Designing an antibody Fv against a cupin domain-containing protein from Actinomycetes

Target (residues unprefixed): MSTALRTASRSFVSSTATDVGLWEAHPGTDVDVESDEVFVVLTGAGSVSFEDGSSIALRPGVLVRLHEGDRTTWAVAERLRKLYIA

Starting Fv (heavy chain H: and light chain L:, each numbered sequentially): VH: EVHLVESGGALVKPGGSLKLSCAASGFTFSSYSMSWVRQTPDKRLEWVATIFKNNNATYYPDSVKGQFTISRDNAKNTLYLQMSSLKSEDTAMYYCSIFKKRRFLYWGQGTSVTVSS VL: DVLMTQTPLSLPVSLGDQASISCKSSQSLLLFRHRNYLEWYLQKPGQSPKLLVYKISNLASGVPDRFSGSGSGTDFTLKISRVEAEDLGTYYCFQSASYPLAFGGGTKLEIK

Predicted structure:
């Protein structure tokens, strides 16, 4: 039985083509299929892992690019906040 | 002006196979993920397949996984749906669509598939 | 799987009436990373579906402001403040918060 992340978000700009905003997640794990997105971690800690076995440690200042269709596993260790452009 | 034109729909017997095509124009085809969505005779809509723009990732609901195969040819600006082991519940109008941010932005006019004895 | 239930199945109106269409998810969309991924599509008679509202309340390009979407969690609503002839057709809600992606069963807006 999977546990979904507890999340919140606030969009600053939203259109069918572009969304810019803040996203936050509380500790936990989840899996997802991504859309195109670039984000920078503002606070918190965790990791995002990909189907090829690679993983990115998430900490303040880390910049990540996600590609549409990436299947990811998120592990949030400390309440994570990110600024995203999608 | 985005154009999506589906073709290949036919009347087929149960157990049969059929390959649908969707000709795309008016946009850079290789830059967009694509989906198939079907509408059954009772007017219900069902997502049936998505292929992401890198040609390597495909996704299906369990209802058609292993039965349908989505593919694309970026050189021909064409999306395909190969359907096998067709059943009466696969009778529907099949639409191709541009898929972005988990939404169906543009839809073609559809091609009709009827599975009947 | 997250299932979507729309009510009513048929909504007869007179032109100029206010209309309201309900969509209810079998699980709260707040449980998912993509928590506000709830859309509305309109299929006019003889046409393909078209995106009307995205992310609960944002109007797609060219959609007049007499349309509004709202809701959160499990309960979502599309309202039309004054129905016009071009609004007739079948409205579908759509959740894209969790795979498999799922439509509601549709609500046919028609002249009574």
């Amino acid at each position: 039985m999977s546990t979904a992340l507890r999340t919140a978000s606030r969009s600053f700009v939203s259109s069918t083509a572009t969304d810019v905003g803040l996203w936050e997640a509380h500790p936990g794990t989840d899996v997802d299929v991504e859309s195109d997105e670039v984000f920078v971690v503002l606070t918190g800690a965790g990791s995002v892992s990909f189907e090829d076995g690679s993983s990115i440690a998430l900490r303040p200042g880390v910049l990540v690019r996600l590609h549409e269709g990436d299947r990811t596993t998120w592990a949030v260790a400390e309440r994570l906040r990110k600024l995203y452009i999608a | 002006e985005v154009h999506l034109v589906e073709s290949g729909g036919a009347l087929v017997k149960p157990g049969g196979s059929l390959k649908l095509s969707c000709a795309a124009s008016g946009f850079t085809f290789s830059s967009y993920s694509m989906s198939w969505v079907r509408q059954t005779p009772d007017k219900r809509l069902e997502w049936v397949a998505t292929i992401f723009k890198n040609n390597n990732a495909t996704y299906y609901p369990d209802s058609v996984k292993g039965q349908f195969t989505i593919s694309r040819d970026n050189a021909k600006n064409t999306l395909y749906l190969q359907m096998s082991s067709l059943k009466s519940e696969d009778t529907a109008m099949y639409y191709c669509s541009i898929f972005k941010k988990r939404r169906f932005l543009y839809w073609g006019q559809g091609t009709s598939v009827t599975v009947s004895s | 799987d997250v299932l979507m239930t729309q009510t009513p199945l048929s909504l007869p109106v007179s032109l100029g009436d206010q209309a309201s269409i309900s969509c209810k998810s079998s699980q709260s969309l707040l449980l998912f990373r993509h928590r506000n991924y709830l859309e509305w599509y309109l299929q006019k008679p003889g046409q393909s579906p078209k995106l009307l509202v995205y992310k609960i309340s944002n109007l797609a390009s060219g959609v007049p402001d007499r349309f509004s979407g709202s809701g959160s969690g499990t309960d979502f609503t599309l309202k039309i403040s004054r129905v016009e002839a071009e609004d007739l057709g079948t409205y579908y809600c759509f959740q894209s918060a969790s795979y498999p992606l799922a439509f509601g069963g549709g609500t046919k807006l028609e002249i009574k």

All structures and binding outcomes here come from prediction, and none has been measured.

Step 1. Q: In CDR-H3 of the starting design, our reference, H:K100 only grazes E68. What does H:K100→Y do?

A: Predicted affinity increases, and this becomes the reference. The tyrosine lies lightly against T16 and A17, while H:K53 gains a salt bridge to E68, H:Y59 a hydrogen bond to R71, and H:R103 one to the T16 backbone. The ring may help by settling the surrounding loops.

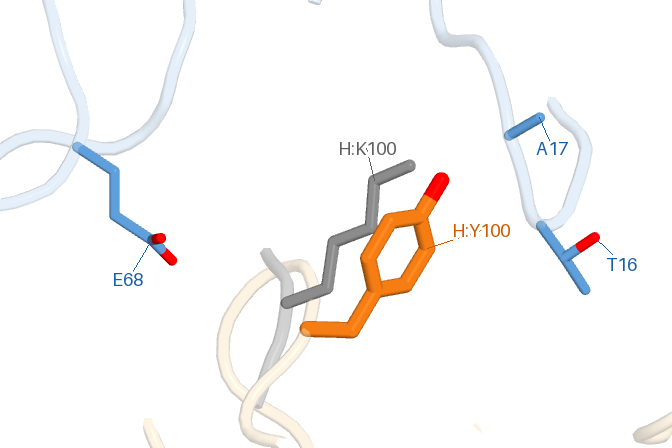
H:K100→Y with T16, A17 and E68; close-ups show the old side chain in gray, the new in orange and target residues in blue. In every panel, a dashed line is a polar contact in that particular model; the text counts only contacts that most of the models share.

Step 2. Q: H:F52 in CDR-H2 rests against V33, E68 and G69. How does H:F52→T fare?

A: It is computed to be unfavorable and is dropped. Threonine packs against E68 alone, and H:Y59 loses its bond to R71. Despite gains elsewhere, including an H:Y100 bond to the A17 backbone, the likely problem is lost ring packing with no new bond at this position to replace it.

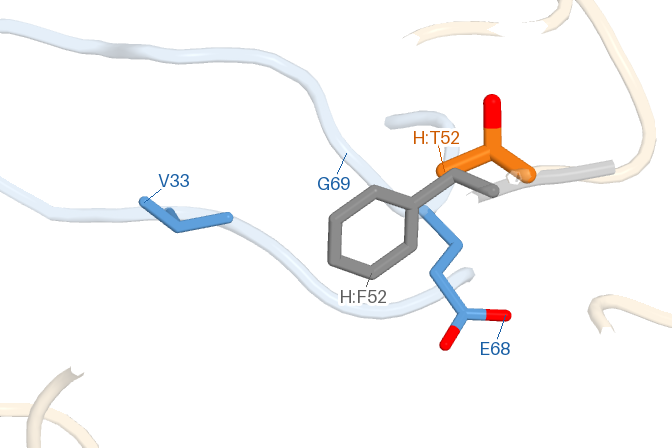
H:F52→T with V33, E68 and G69.

Step 3. Q: In CDR-L1, L:L30 has no steady contact. L:R33 packs against W23, D32 and W74 and forms salt bridges with D32 and E34, but sits near the like-charged K82. What follows from L:L30→H + L:R33→H?

A: The pair is predicted to stabilize the complex and is carried forward. The L:H30 backbone bonds to T7. L:H33 keeps the tryptophan packing, bonds to W23 through its backbone, and hydrogen-bonds to D32, E34 and K82. A largely neutral histidine can both donate and accept, which plausibly suits this mixed-charge patch, though neither mutation is tested alone.

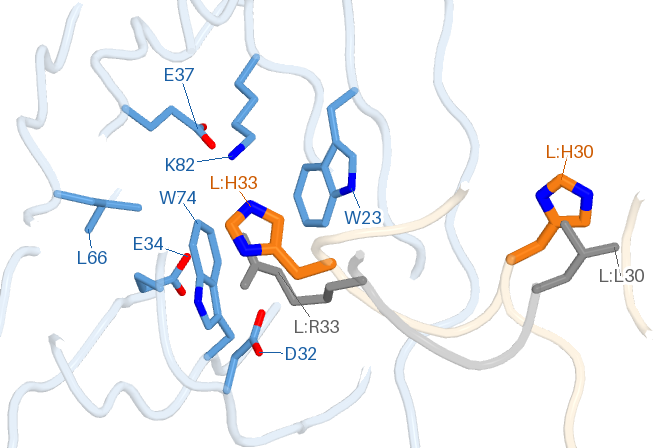
L:R33→H + L:L30→H with W23, D32, E34, W74 and K82.

Step 4. Q: L:R35, also in CDR-L1, packs against A8 and S9 and hydrogen-bonds to S9. What is the effect of L:R35→P?

A: Predicted affinity is essentially unchanged, so the reference stands. Proline merely brushes S9, while L:H33 gains packing against K82. The arginine's contacts seem to add little in this setting.

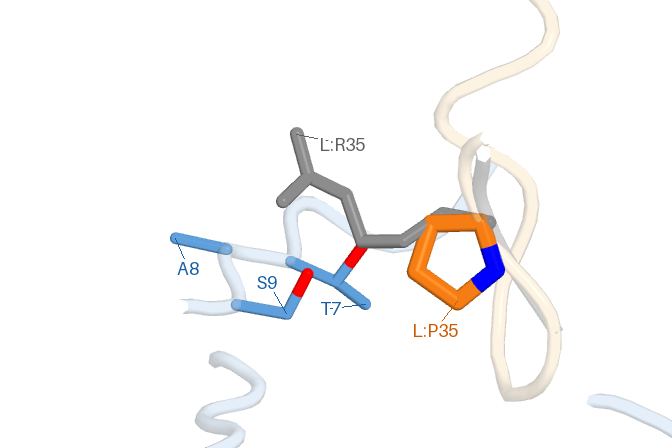
L:R35→P with T7, A8 and S9.

Step 5. Q: H:F52 covers V33, E68 and G69, H:Y100 skims T16 and A17, and the L:H30 backbone bonds to T7. What happens with H:F52→L + H:Y100→G + L:H30→V?

A: Predicted affinity is much lower, and the set is discarded. Leucine packs only against E68, glycine has no lasting contact, and valine just grazes T7. H:R103 also loses its bond to the T16 backbone. Several sites weaken together, so the blame cannot be assigned to one mutation.

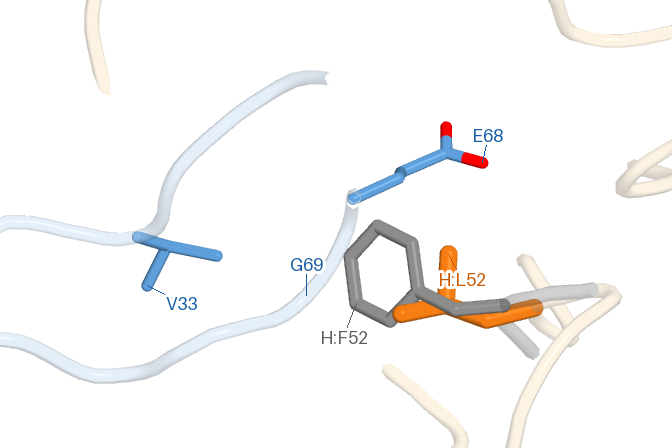
H:F52→L with V33, E68 and G69.

Step 6. Q: L:L31 in CDR-L1 makes glancing contact with L5, R6, T7 and D30. Does L:L31→H change anything?

A: The mutation is computed to be about neutral and is not kept. Histidine touches A4, L5 and T7 just as lightly, so probably neither side chain contributes much.

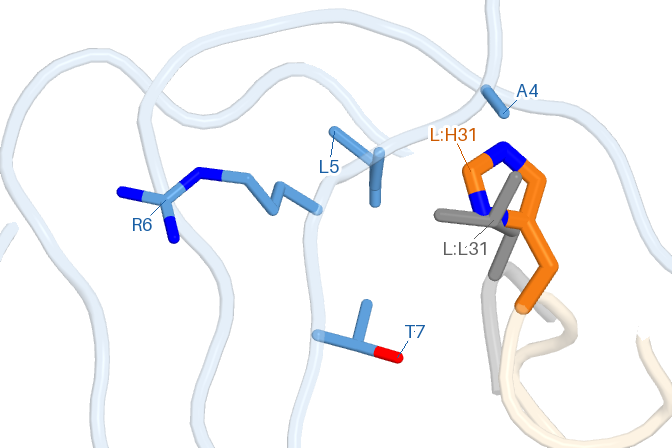
L:L31→H with A4, L5, R6 and T7.

Step 7. Q: H:Y59 in CDR-H2 packs against V33 and R71, L:F32 brushes L5, T7, W23 and D30, and L:H33 engages W23, D32, E34, W74 and K82. How does H:Y59→M + L:F32→L + L:H33→Y compare?

A: Predicted affinity stays roughly level, and the reference remains. Methionine preserves the packing, but leucine loses touch with the target, tyrosine packs only against D32, and L:H34 loses its D32 bond. The contacts do not explain why these losses cost so little.

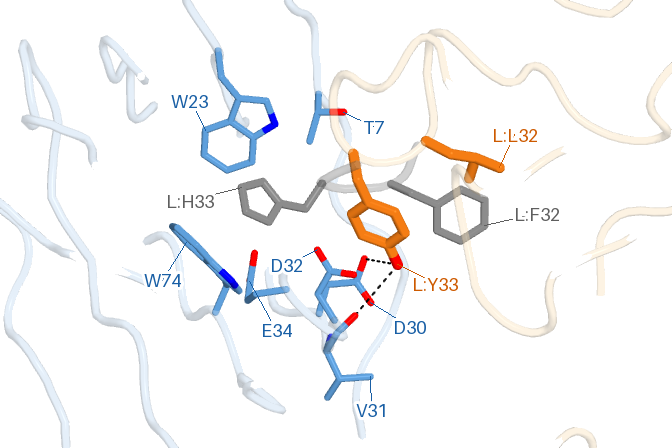
L:H33→Y + L:F32→L with W23, D30, D32, E34 and W74.

Step 8. Q: L:R35 still lies against A8 and S9, with a hydrogen bond to S9. What about L:R35→V?

A: Predicted affinity increases greatly, giving a new reference. Valine packs against T7 and A8, and L:H30 forms a backbone-to-backbone bond with T7. Farther off, H:Y100 packs against A17 and H:R102 forms a salt bridge with D32. Unlike proline, valine favors extended backbone, which may help seat this version of the loop along the target strand.

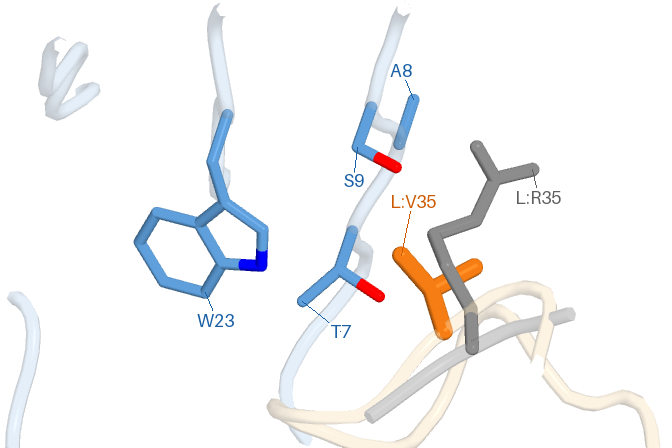
L:R35→V with T7, A8, S9 and W23.

Step 9. Q: L:K55 in CDR-L2 forms a salt bridge with D19. What comes of L:K55→Y?

A: It is predicted to destabilize the complex strongly and is set aside. Tyrosine finds no steady partner, and the Fv shifts on the target. L:F32 gains contacts with L5 and W23, but H:F52 leaves V33, H:Y100 leaves A17 and H:R102 stops packing against S35. The charge pair probably anchors the binder's orientation.

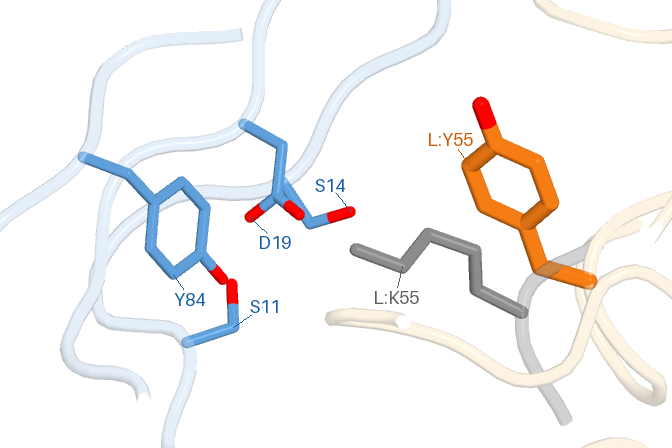
L:K55→Y with S11, S14, D19 and Y84.

Step 10. Q: In CDR-H3, H:R103 hydrogen-bonds to the T16 backbone and H:L105 grazes T16. What does H:R103→P + H:L105→M do?

A: The pair is computed to be highly unfavorable, and the reference stays. Neither new residue holds a contact. L:H34 picks up E37, but H:Y100 loses its A17 packing and H:R102 its D32 salt bridge and S35 packing. Proline cannot donate a hydrogen bond and may distort the loop, although its effect is not separated from methionine's.

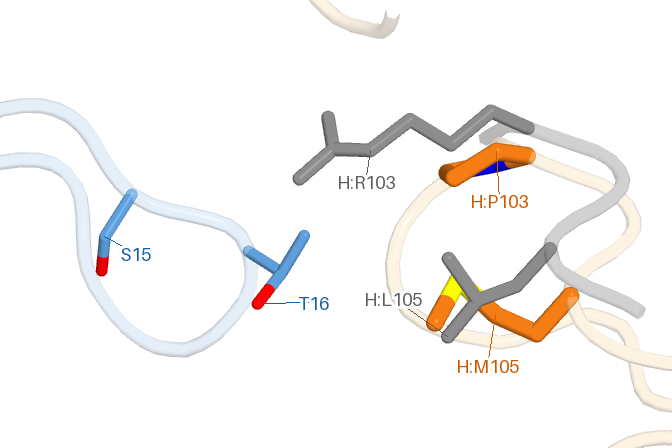
H:R103→P + H:L105→M with S15 and T16.

Step 11. Q: H:Y100 now packs against T16 and A17. What is the result of H:Y100→F?

A: Predicted affinity hardly moves, and tyrosine is retained. Phenylalanine still packs against A17, suggesting that the ring matters more than the hydroxyl.

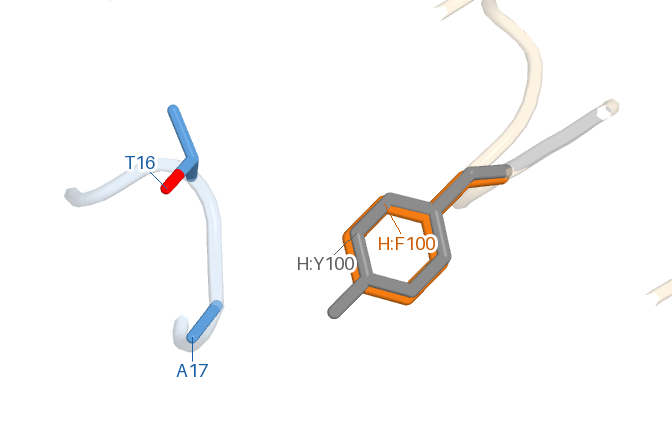
H:Y100→F with T16 and A17.

Step 12. Q: H:S33 in CDR-H1 hydrogen-bonds to E68, H:N55 in CDR-H2 has no steady contact, and L:V35 packs against T7 and A8. How does H:S33→N + H:N55→G + L:V35→R fare?

A: Predicted affinity decreases sharply, and the set is dropped. Asparagine keeps the E68 bond, but neither glycine nor arginine engages the target. H:Y100 loses its A17 packing, and H:R102 its D32 salt bridge and S35 packing. Undoing step 8 plausibly contributes, though the heavy-chain mutations may too.

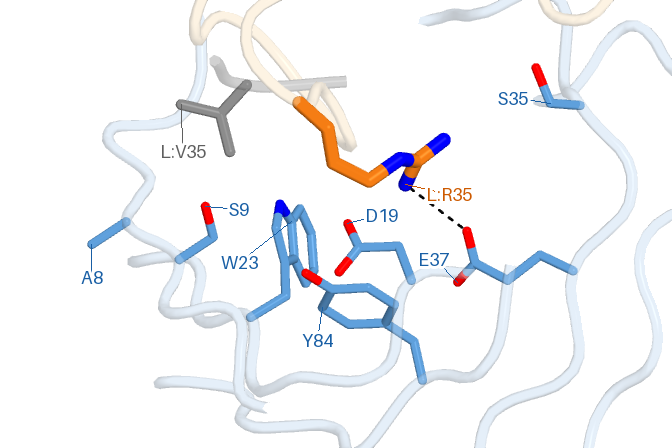
L:V35→R with A8, S9, D19 and W23.

Step 13. Q: Within CDR-L1, L:L31 brushes A4, L5, T7 and D30, L:V35 packs against T7 and A8, and L:Y37 has no steady contact. What follows from L:L31→Q + L:V35→R + L:Y37→S?

A: Predicted affinity is higher, and this becomes the reference. Glutamine packs against A4, while serine makes no lasting contact. Arginine now packs against T7 and A8 and hydrogen-bonds to S9 and T7, including the T7 backbone. L:H33 gains a bond to E37, L:H34 to E34 and H:Y59 to the G69 backbone, although the A17 packing of H:Y100 and the D32 salt bridge of H:R102 go. Arginine's value seems to depend on its neighbors; perhaps the smaller L:S37 lets the loop rearrange.

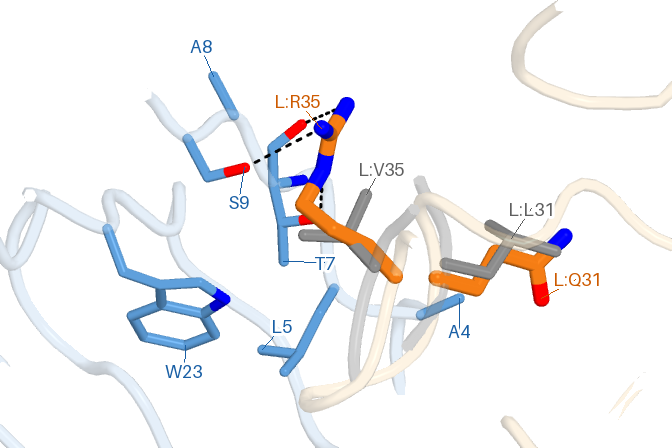
L:V35→R + L:L31→Q with A4, L5, T7, A8 and S9.

Step 14. Q: H:S33 still hydrogen-bonds to E68. What is the effect of H:S33→R?

A: The mutation is computed to be strongly unfavorable and is not kept. No reliable binding arrangement emerges, so new contacts cannot be described. Although its charge complements E68, arginine may be too long for a site that serine already reaches from.

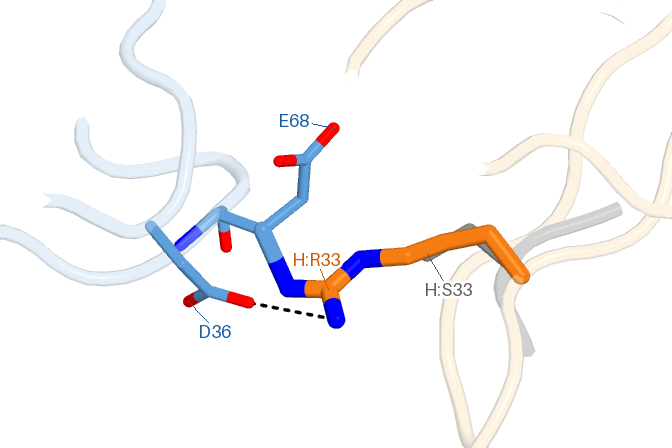
H:S33→R with D36 and E68.

Step 15. Q: H:F52 continues to cover V33, E68 and G69. What happens with H:F52→S?

A: Predicted affinity is about the same, and phenylalanine stays. Serine and H:N54 both bond to the E68 backbone and H:Y59 packs against G69, while H:K53 loses its E68 salt bridge. These new contacts may compensate for the ring in a way threonine and leucine did not, though those were tried in earlier references.

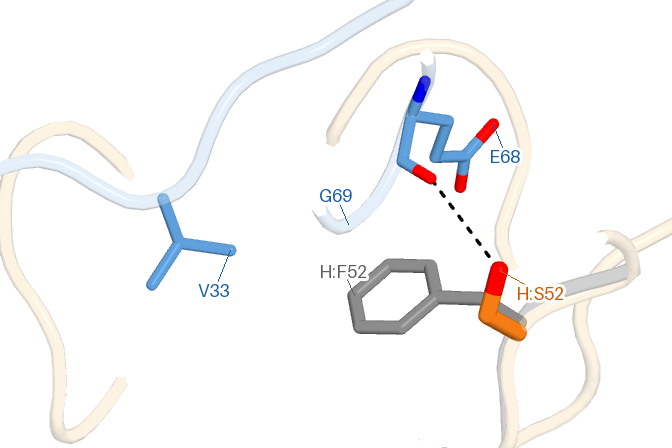
H:F52→S with V33, E68 and G69.

The best design is that of step 13, with a confidently modelled interface and much higher predicted affinity than the start. It carries H:K100→Y + L:L30→H + L:L31→Q + L:R33→H + L:Y37→S, with L:R35 restored.

Final Fv: VH: EVHLVESGGALVKPGGSLKLSCAASGFTFSSYSMSWVRQTPDKRLEWVATIFKNNNATYYPDSVKGQFTISRDNAKNTLYLQMSSLKSEDTAMYYCSIFYKRRFLYWGQGTSVTVSS VL: DVLMTQTPLSLPVSLGDQASISCKSSQSLHQFHHRNSLEWYLQKPGQSPKLLVYKISNLASGVPDRFSGSGSGTDFTLKISRVEAEDLGTYYCFQSASYPLAFGGGTKLEIK

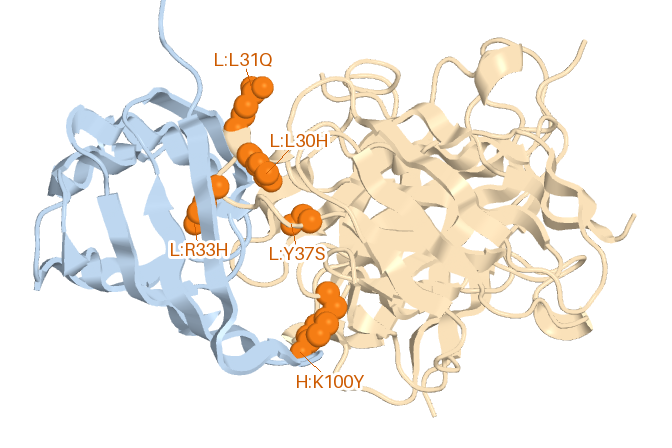
The final complex, with the target in pale blue, the binder in pale orange and side chains that differ from the start as orange spheres.

What does this target want? The predictions favor lysine at L:55 opposite D19, and a small hydrogen-bonding residue at H:33 facing E68, with H:K53 pairing with D36 and E68. H:52 needs a ring over V33, E68 and G69, or a serine that bonds to the E68 backbone. In CDR-H3, they favor an aromatic residue at H:100, alongside H:K101, H:R102 and H:R103 bonding to the backbone of A17, V33 and T16.

Along the T7 to S9 strand, the models favor backbone bonding from L:30 and close packing from L:35, whether valine or, alongside L:Q31 and L:S37, arginine. Histidine at L:33 suits the tryptophans and mixed charges around W23, E34 and K82, though it appears replaceable. The predictions argue against removing the charge at L:55, arginine at H:33, threonine at H:52 and, less certainly, proline at H:103.